Interviewer: The target is a CSN8/PSMD8/EIF3K domain-containing protein from Endopterygota, possibly just one domain of it: MAEAMKQTVGSMLKGIERYNPDNLPTLERYVEVQSRENSYDLEANLAVLKLYQFNPLSFNIDITCQILLKALTNLPHTDFILCKCLLYDKQKKSKEI

The starting binder is a nanobody: QVQLVESGGGSVQAGGSLRLSCAASGTTASKYSVGWFRQAPGKEREGVAALQPMFELTYYADSVKGRFTVSLDNAKNTVYLQMNSLKPEDTALYYCAAKNDFAGRNLRPERYDYWGQGTQVTVSA

Backbone model:
């Protein structure tokens, strides 16, 4: 399941479609699948964070926490730093991850 | 070549139920986002329900939430729309449509690439 989803998400994120906020429900579902099936797709997770950056009203704290926790538990630590750099600075400093 | 064929329309009294079918051929329905749309005489085509099977996402227009259910039977490669508690306002020509992108929140007809011929649903008072 996760591998077929990974291929589909990869295709979905090519080109300008990676900025389409209509993709958020699908990408957020994929984040939840990663947590349940012990899989990890940094590229897709970063795409979610970028969409929140460009669409702040769509920000979902629960999904963001799942992304950050997954990055933290899947070394190298550079993944977590990269996720952190995409978050809104004031939001990150006001909350524990 | 994606082809969609609707069936199951008919006449029913208010409060009744109907199940519409959208048989897909030329592809596997689970690879697409599939939507149900309807058009009453003199009105614009409007989105009713949508299904993205791979990610198990469904969406419904507010006017049909709780009454309509969309589902997929993979073995028959067929998408269903179960319509319960039908009202005269539900009278319309119902279309099945598909698009080859995976955006989950899309009840806009202009985003869909493949369309069926439509099946008539008439709900009498």
């Amino acid at each position: 399941m996760a591998e077929a989803m990974k291929q589909t998400v990869g295709s979905m994120l090519k080109g300008i479609e990676r900025y389409n906020p209509d993709n958020l429900p699908t990408l957020e579902r994929y984040v939840e699948v990663q947590s349940r099936e012990n899989s990890y797709d940094l590229e897709a997770n970063l795409a979610v964070l970028k969409l929140y950056q460009f669409n702040p009203l769509s920000f979902n704290i629960d999904i963001t926490c799942q992304i950050l926790l997954k990055a933290l538990t899947n070394l190298p630590h550079t993944d977590f730093i990269l996720c952190k750099c995409l978050l809104y600075d004031k939001q990150k400093k006001s909350k524990e991850i | 070549q994606v082809q969609l064929v609707e069936s199951g329309g008919g006449s029913v009294q208010a409060g009744g139920s109907l199940r519409l079918s959208c048989a897909a051929s030329g592809t596997t329905a689970s690879k697409y986002s599939v939507g149900w749309f309807r058009q009453a005489p003199g009105k614009e085509r409007e989105g009713v329900a949508a299904l993205q099977p791979m990610f198990e996402l469904t969406y419904y227009a507010d006017s049909v939430k709780g009454r309509f259910t969309v589902s997929l039977d993979n073995a028959k490669n067929t998408v269903y729309l179960q319509m319960n508690s039908l009202k005269p306002e539900d009278t319309a020509l119902y279309y099945c449509a598909a698009k080859n992108d995976f955006a989950g929140r899309n009840l806009r007809p202009e985003r869909y690439d493949y369309w069926g011929q439509g099946t008539q649903v008439t709900v009498s008072a």

Where do they meet?

Designer: On a mostly helical surface. With each chain numbered sequentially, the binder's CDR2 loop sets F55 against target M5, T8, V9, T26 and R29, flanked by its own M54, E56 and L57. From CDR3, F102 reaches target T8 and T26. All structures and binding outcomes here are computed predictions, not experimental measurements.

Interviewer: What comes of M54W, F55S and L57S in CDR2?

Designer: Predicted binding is greatly reduced. M54 originally lies against target A4, M5 and T8, and L57 against target P25, T26 and R29, but this variant cannot be placed reliably. The serines probably remove useful nonpolar surface, though the bulky tryptophan may contribute.

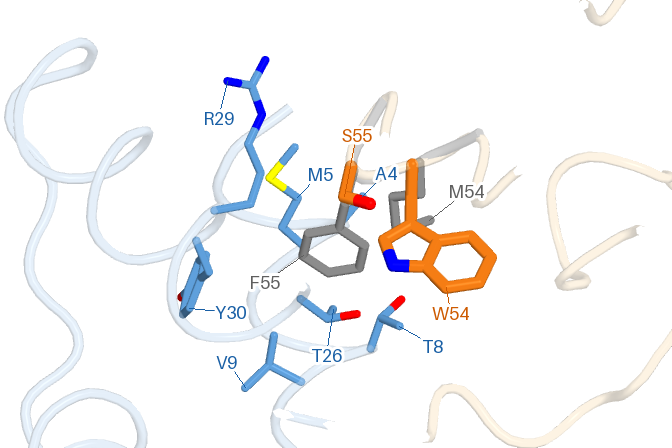
F55S and M54W overlaid on the earlier pose near target M5, T8 and R29, with old side chains gray, new ones orange and target residues blue. In every panel, a dashed line is a polar contact in that particular model; the text goes by what most predictions agree on, which may be fewer bonds.

Interviewer: And M54R, with F102Q and N106K in CDR3?

Designer: That variant is superior by the score and becomes the current lead. R54 only grazes the target, Q102 keeps target T8 but loses the backbone hydrogen bond to T26, and K106 brushes that threonine. Elsewhere, binder R105 meets target D22, and binder R111 forms a salt bridge with target E17. Those charge pairings may help, but no mutation can be credited alone.

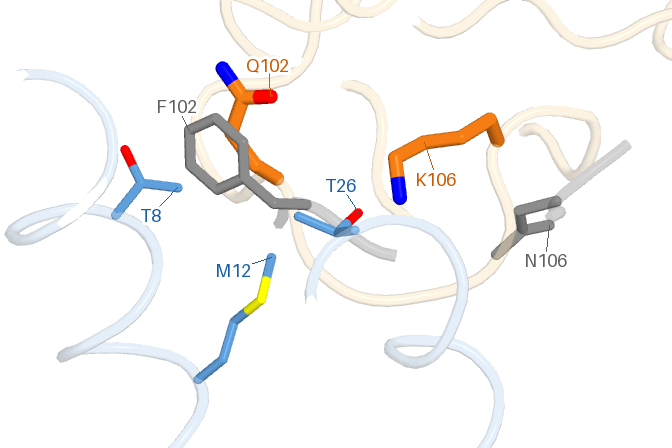
F102Q and N106K with target T8, M12 and T26.

Interviewer: What about L57K alone?

Designer: It is predicted to be severely damaging. Leucine rests against target P25 and R29, whereas lysine leaves no dependable binding arrangement. A positive charge beside that arginine is plausibly unwelcome.

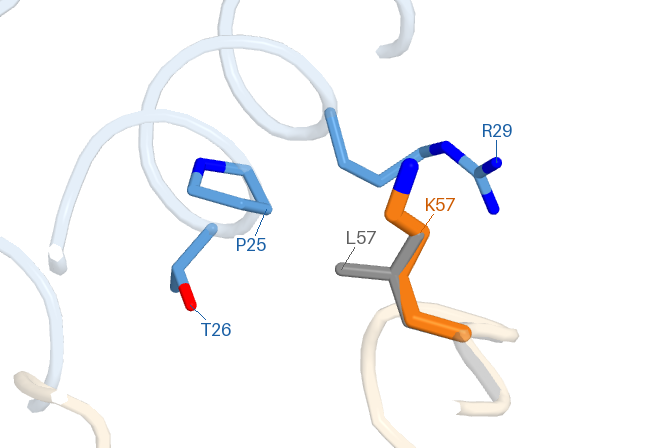
L57K overlaid on the earlier pose near target P25, T26 and R29.

Interviewer: How do K31D in CDR1 and R105K in CDR3 fare?

Designer: Predicted binding is improved, and both join the current lead. Position 31 has no steady target contact before or after. K105 stays against target D22 without arginine's salt bridge, while binder A103 gains contact with target E17. These contacts don't clearly explain the gain.

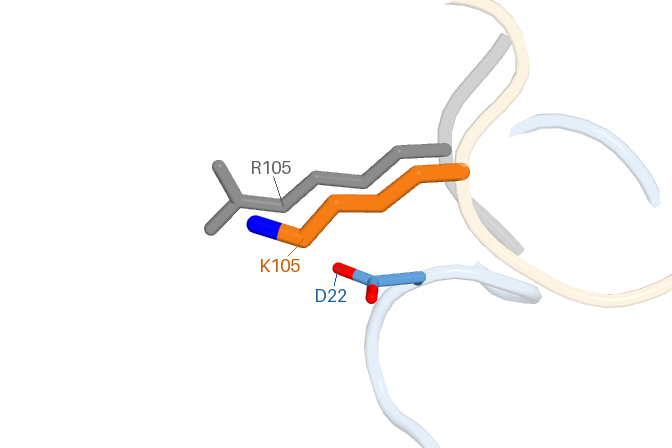
R105K beside target D22.

Interviewer: What happens with F55W and R111H?

Designer: The pair is far inferior by the score. Tryptophan retains phenylalanine's contacts, but H111 in CDR3 loses the salt bridge to target E17. Binder A103 also leaves that glutamate, and binder E56 loses its backbone hydrogen bond to target R29. Either the larger ring or the lost charge could be responsible.

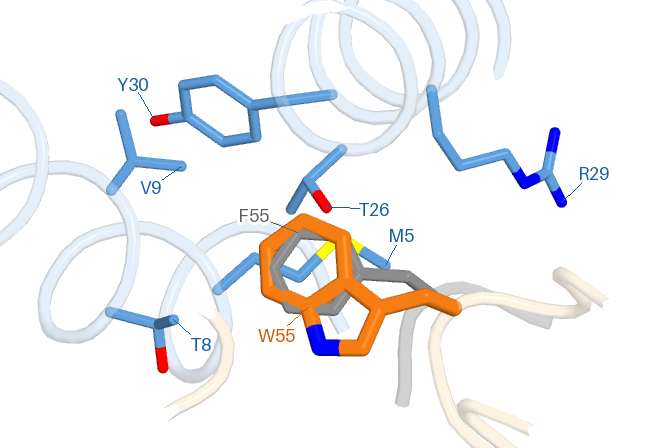
F55W among target M5, T8, V9, T26 and R29.

Interviewer: And F55L, E56Y and Y59F, all in CDR2?

Designer: Predicted binding is sharply reduced, with no trustworthy placement. In the current lead, E56 bonds to target R29 and Y59 touches target P25. Shrinking the central F55, removing an acid near arginine and deleting a hydroxyl could each matter.

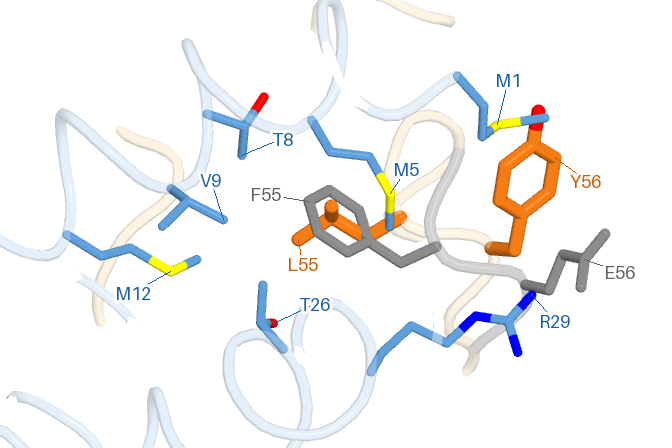
F55L and E56Y with target M5, T8, T26 and R29.

Interviewer: Suppose Y59E comes with D101E and G104S in CDR3?

Designer: The combination is predicted to be very damaging. Beforehand, Y59 meets target P25, D101 sits near the like-charged target E17, and G104 makes a backbone hydrogen bond to target N23. The new contacts are too uncertain to identify a cause.

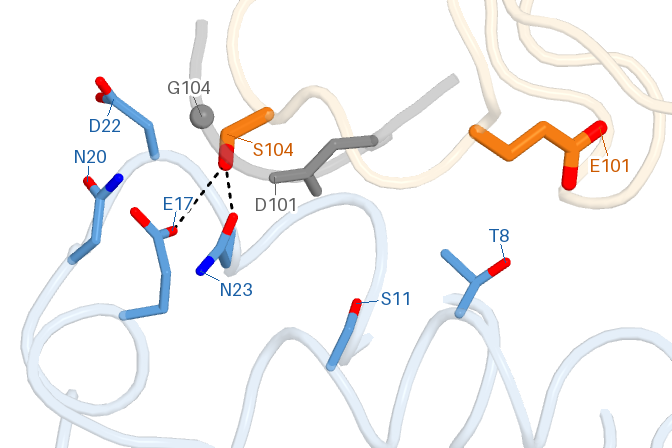
G104S and D101E near target E17, N20, D22 and N23.

Interviewer: What of F55R, Y59V and D101H?

Designer: By the score it is much inferior, and its position on the target is unresolved. Removing the acid near target E17 might relieve repulsion, but arginine brings charge into phenylalanine's largely nonpolar site, and valine offers target P25 less surface.

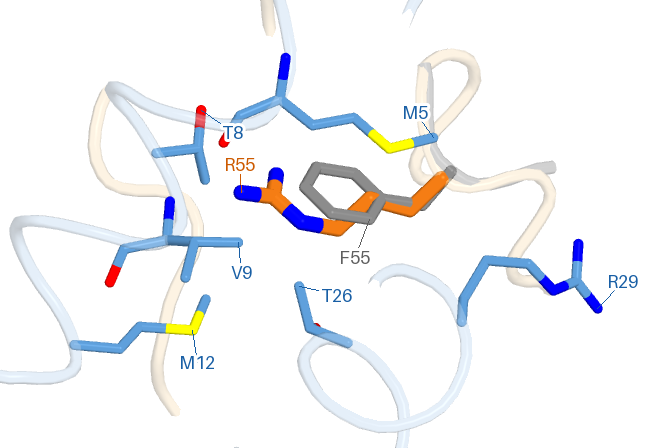
F55R overlaid on the earlier pose among target M5, V9, M12 and R29.

Interviewer: What does S33V in CDR1 do?

Designer: It is predicted to be advantageous and enters the current lead. Neither serine nor valine steadily touches the target. However, binder R54 now rests against target A4 and hydrogen-bonds to T8, while binder D101 is no longer close to target E17. Binder L57 loses target P25. I infer an indirect effect, perhaps valine adjusting how the loops sit.

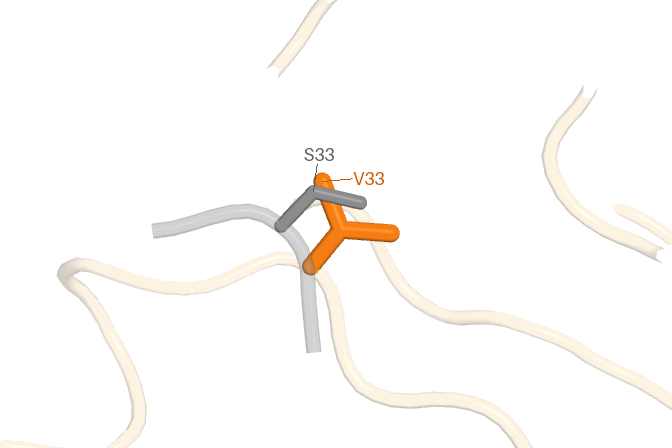
S33V, with no target residue close enough to be drawn.

Interviewer: How about E56D with A103P in CDR3?

Designer: Predicted binding is essentially unchanged, so the current lead stays. The shorter D56 keeps the backbone bond to target R29 but loses a salt bridge to target R36. Proline extends alanine's contact with target M12 to S11 and E17. Gains and losses may cancel.

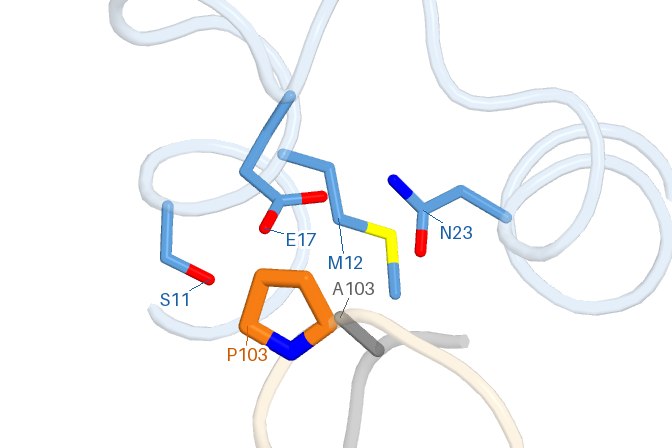
A103P beside target S11, M12 and E17.

Interviewer: And L57Y with Y59F?

Designer: Together they are predicted to be highly damaging. Y57 keeps target R29 and adds P25, which F59 still touches, but binder F55 trades its side-chain contact with target R29 for Y30. Tyrosine may displace that ring, or the missing hydroxyl at 59 may matter.

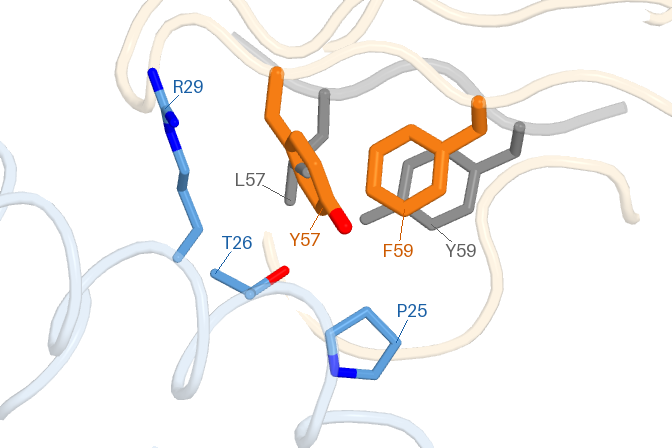
L57Y and Y59F with target P25, T26 and R29.

Interviewer: Where do Y59Q and K106F land?

Designer: Far inferior to the current lead by the score. Glutamine only skims target P25, while position 106 remains marginal at target T26. Aromatic rings sit well against proline, so losing tyrosine is a plausible cause, though it isn't isolated.

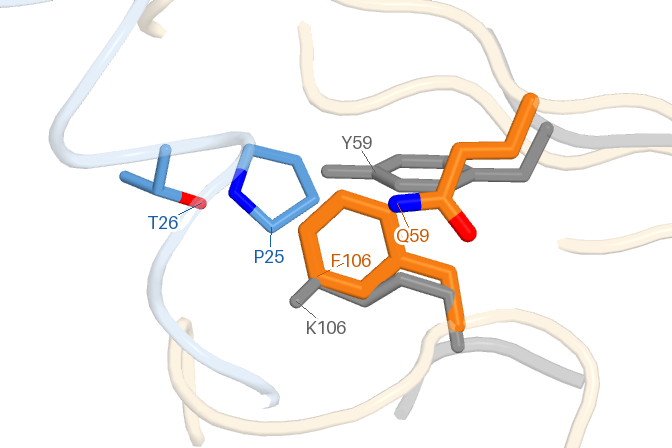
Y59Q and K106F near target P25 and T26.

Interviewer: What follows from F55N and L57M?

Designer: Predicted binding is heavily reduced, and no convincing complex emerges. Methionine preserves leucine's nonpolar character beside target R29, so I suspect the small, polar asparagine, a poor substitute for a ring against target M5 and V9.

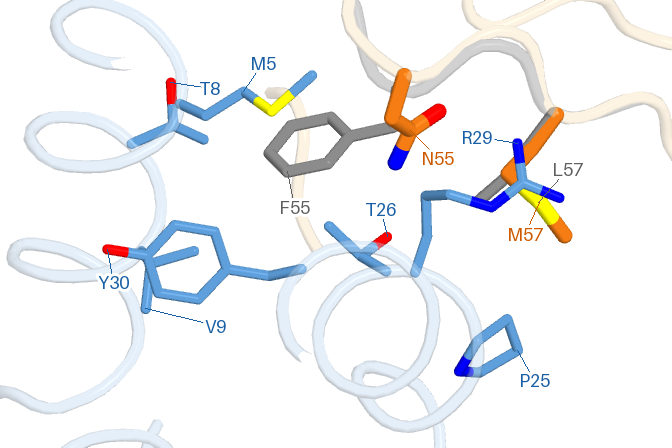
F55N and L57M overlaid on the earlier pose near target M5, V9 and R29.

Interviewer: Take F55L, G104P and K105R together.

Designer: They are predicted to be strongly damaging, leaving the placement uncertain. Leucine removes the central ring, and proline restricts the backbone where glycine bonds to target N23. Arginine restores the starting residue beside target D22. Their effects can't be separated.

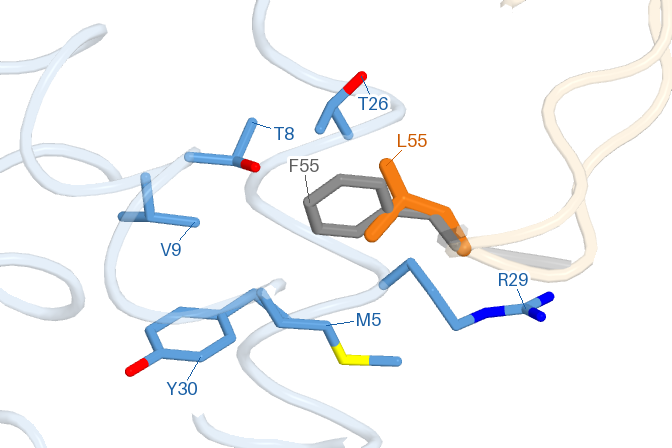
F55L overlaid on the earlier pose among target M5, T8, V9 and R29.

Interviewer: And R54I, E56D and L57D?

Designer: This variant is greatly inferior by the score, without a reliable geometry. Isoleucine cannot make arginine's side-chain hydrogen bond to target T8, and D57 removes a nonpolar contact with target R29. E56D appears tolerated alongside A103P, making the other mutations likelier causes.

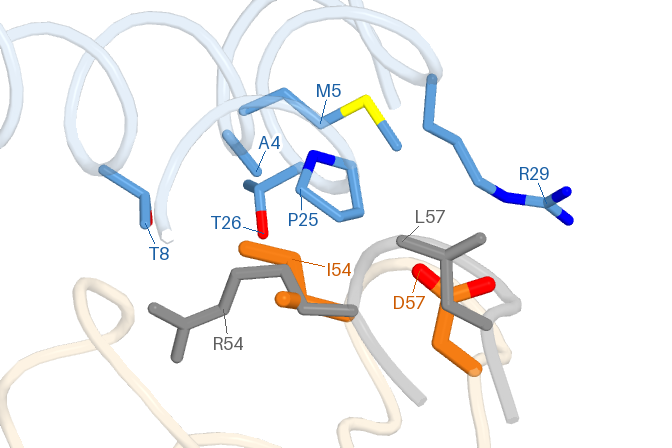
R54I and L57D with target A4, T8, P25 and R29.

Interviewer: What if R54I is paired with G104S?

Designer: Predicted binding is reduced by a wide margin. I54 touches target A4 and M5 but loses the hydrogen bond to T8, and S104 loses the backbone bond to target N23. Each loop gives up a polar anchor, and either loss could count.

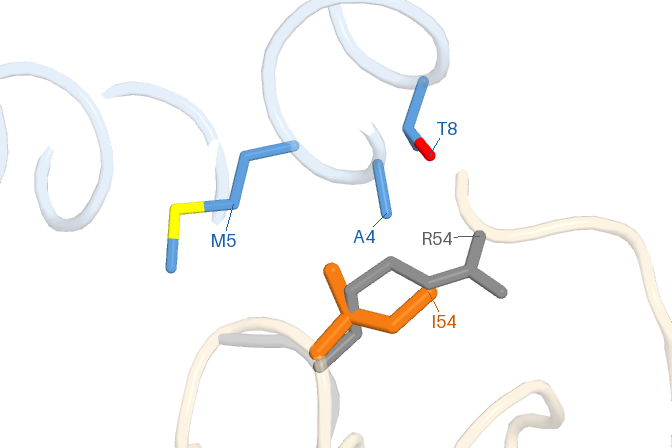
R54I beside target A4, M5 and T8.

Interviewer: And G104D by itself?

Designer: It is predicted to be very damaging. Aspartate keeps the backbone bond to target N23 and adds a hydrogen bond to N20, but sits near the target's acidic E17 and D22. Repulsion probably outweighs the new bond, and the loop may also need glycine's flexibility.

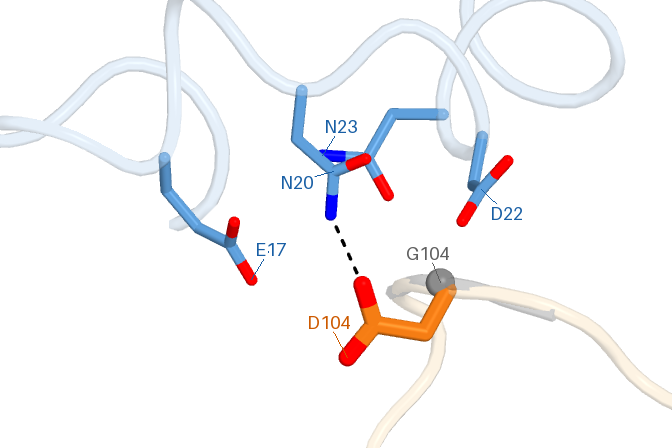
G104D among target E17, N20, D22 and N23.

Interviewer: How do F55Y and L57I compare?

Designer: They are far inferior by the score, with no settled binding mode. Both look conservative, yet a hydroxyl may fit poorly in phenylalanine's site by target M5 and V9, and isoleucine branches differently beside target R29.

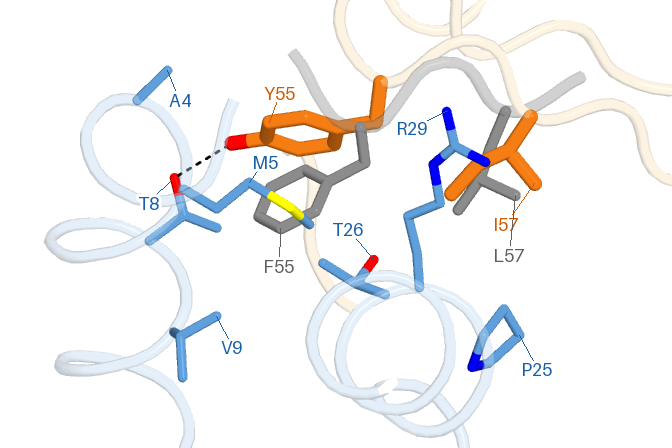
F55Y and L57I with target M5, V9, P25 and R29.

Interviewer: What about Q52Y in CDR2, with R54V and G104H?

Designer: Predicted binding is much reduced. Y52 touches target T26 without glutamine's hydrogen bond, and V54 meets target M5 instead of A4 and T8. H104 merely brushes the area around target N23, losing the backbone bond. The missing hydrogen bonds plausibly explain the decline.

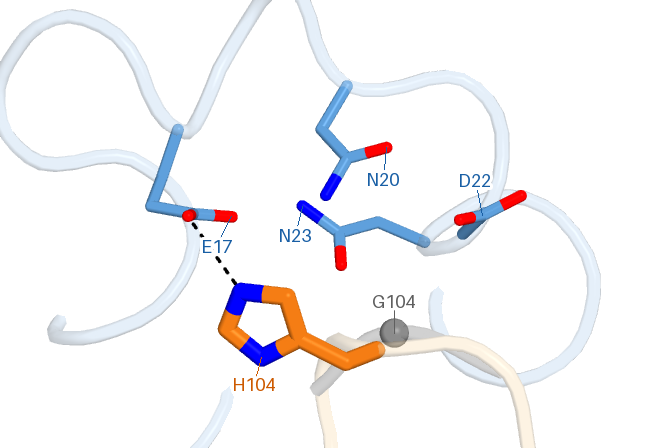
G104H near target E17, N20, D22 and N23.

Interviewer: Which design is best overall?

Designer: The one carrying K31D, S33V, M54R, F102Q, R105K and N106K. Its predicted binding is greatly improved over the start, and its interface is modelled with confidence.

Its sequence is: QVQLVESGGGSVQAGGSLRLSCAASGTTASDYVVGWFRQAPGKEREGVAALQPRFELTYYADSVKGRFTVSLDNAKNTVYLQMNSLKPEDTALYYCAAKNDQAGKKLRPERYDYWGQGTQVTVSA

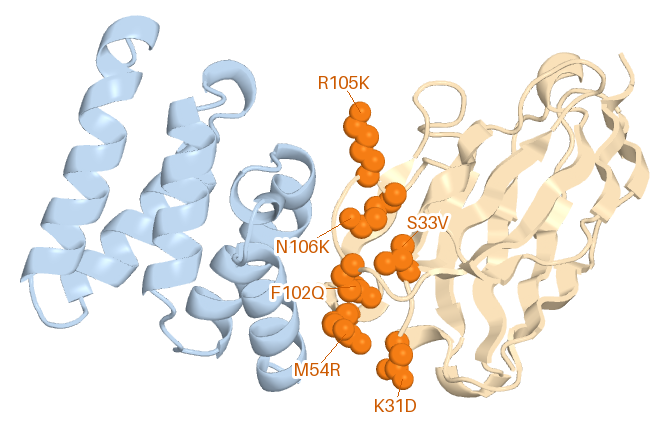
The final complex, with the target pale blue, the binder pale orange and side chains that differ from the start as orange spheres.

Interviewer: So what does this target want from a binder?

Designer: The predictions favor a CDR2 centered on phenylalanine 55, against target M5, T8, V9, T26 and R29. Every variant replacing it fares much worse, though always with other mutations present. Around it, they favor leucine 57 against target R29, tyrosine 59 against target P25, and hydrogen-bonding side chains at 52 and 54, where glutamine reaches target T26 and arginine target T8. Binder E56 pairs with target R36, although that bridge may be dispensable.

In CDR3, they favor glycine 104, whose backbone bonds to target N23, with Q102 against target T8, a small nonpolar residue at 103 against target M12, and K105 beside target D22. Valine at binder position 33 appears to help indirectly.

They disfavor positive charge at 57 and negative charge at 104, each close to like charges on the target, and they give little support to even conservative swaps at 55, 57 and 59.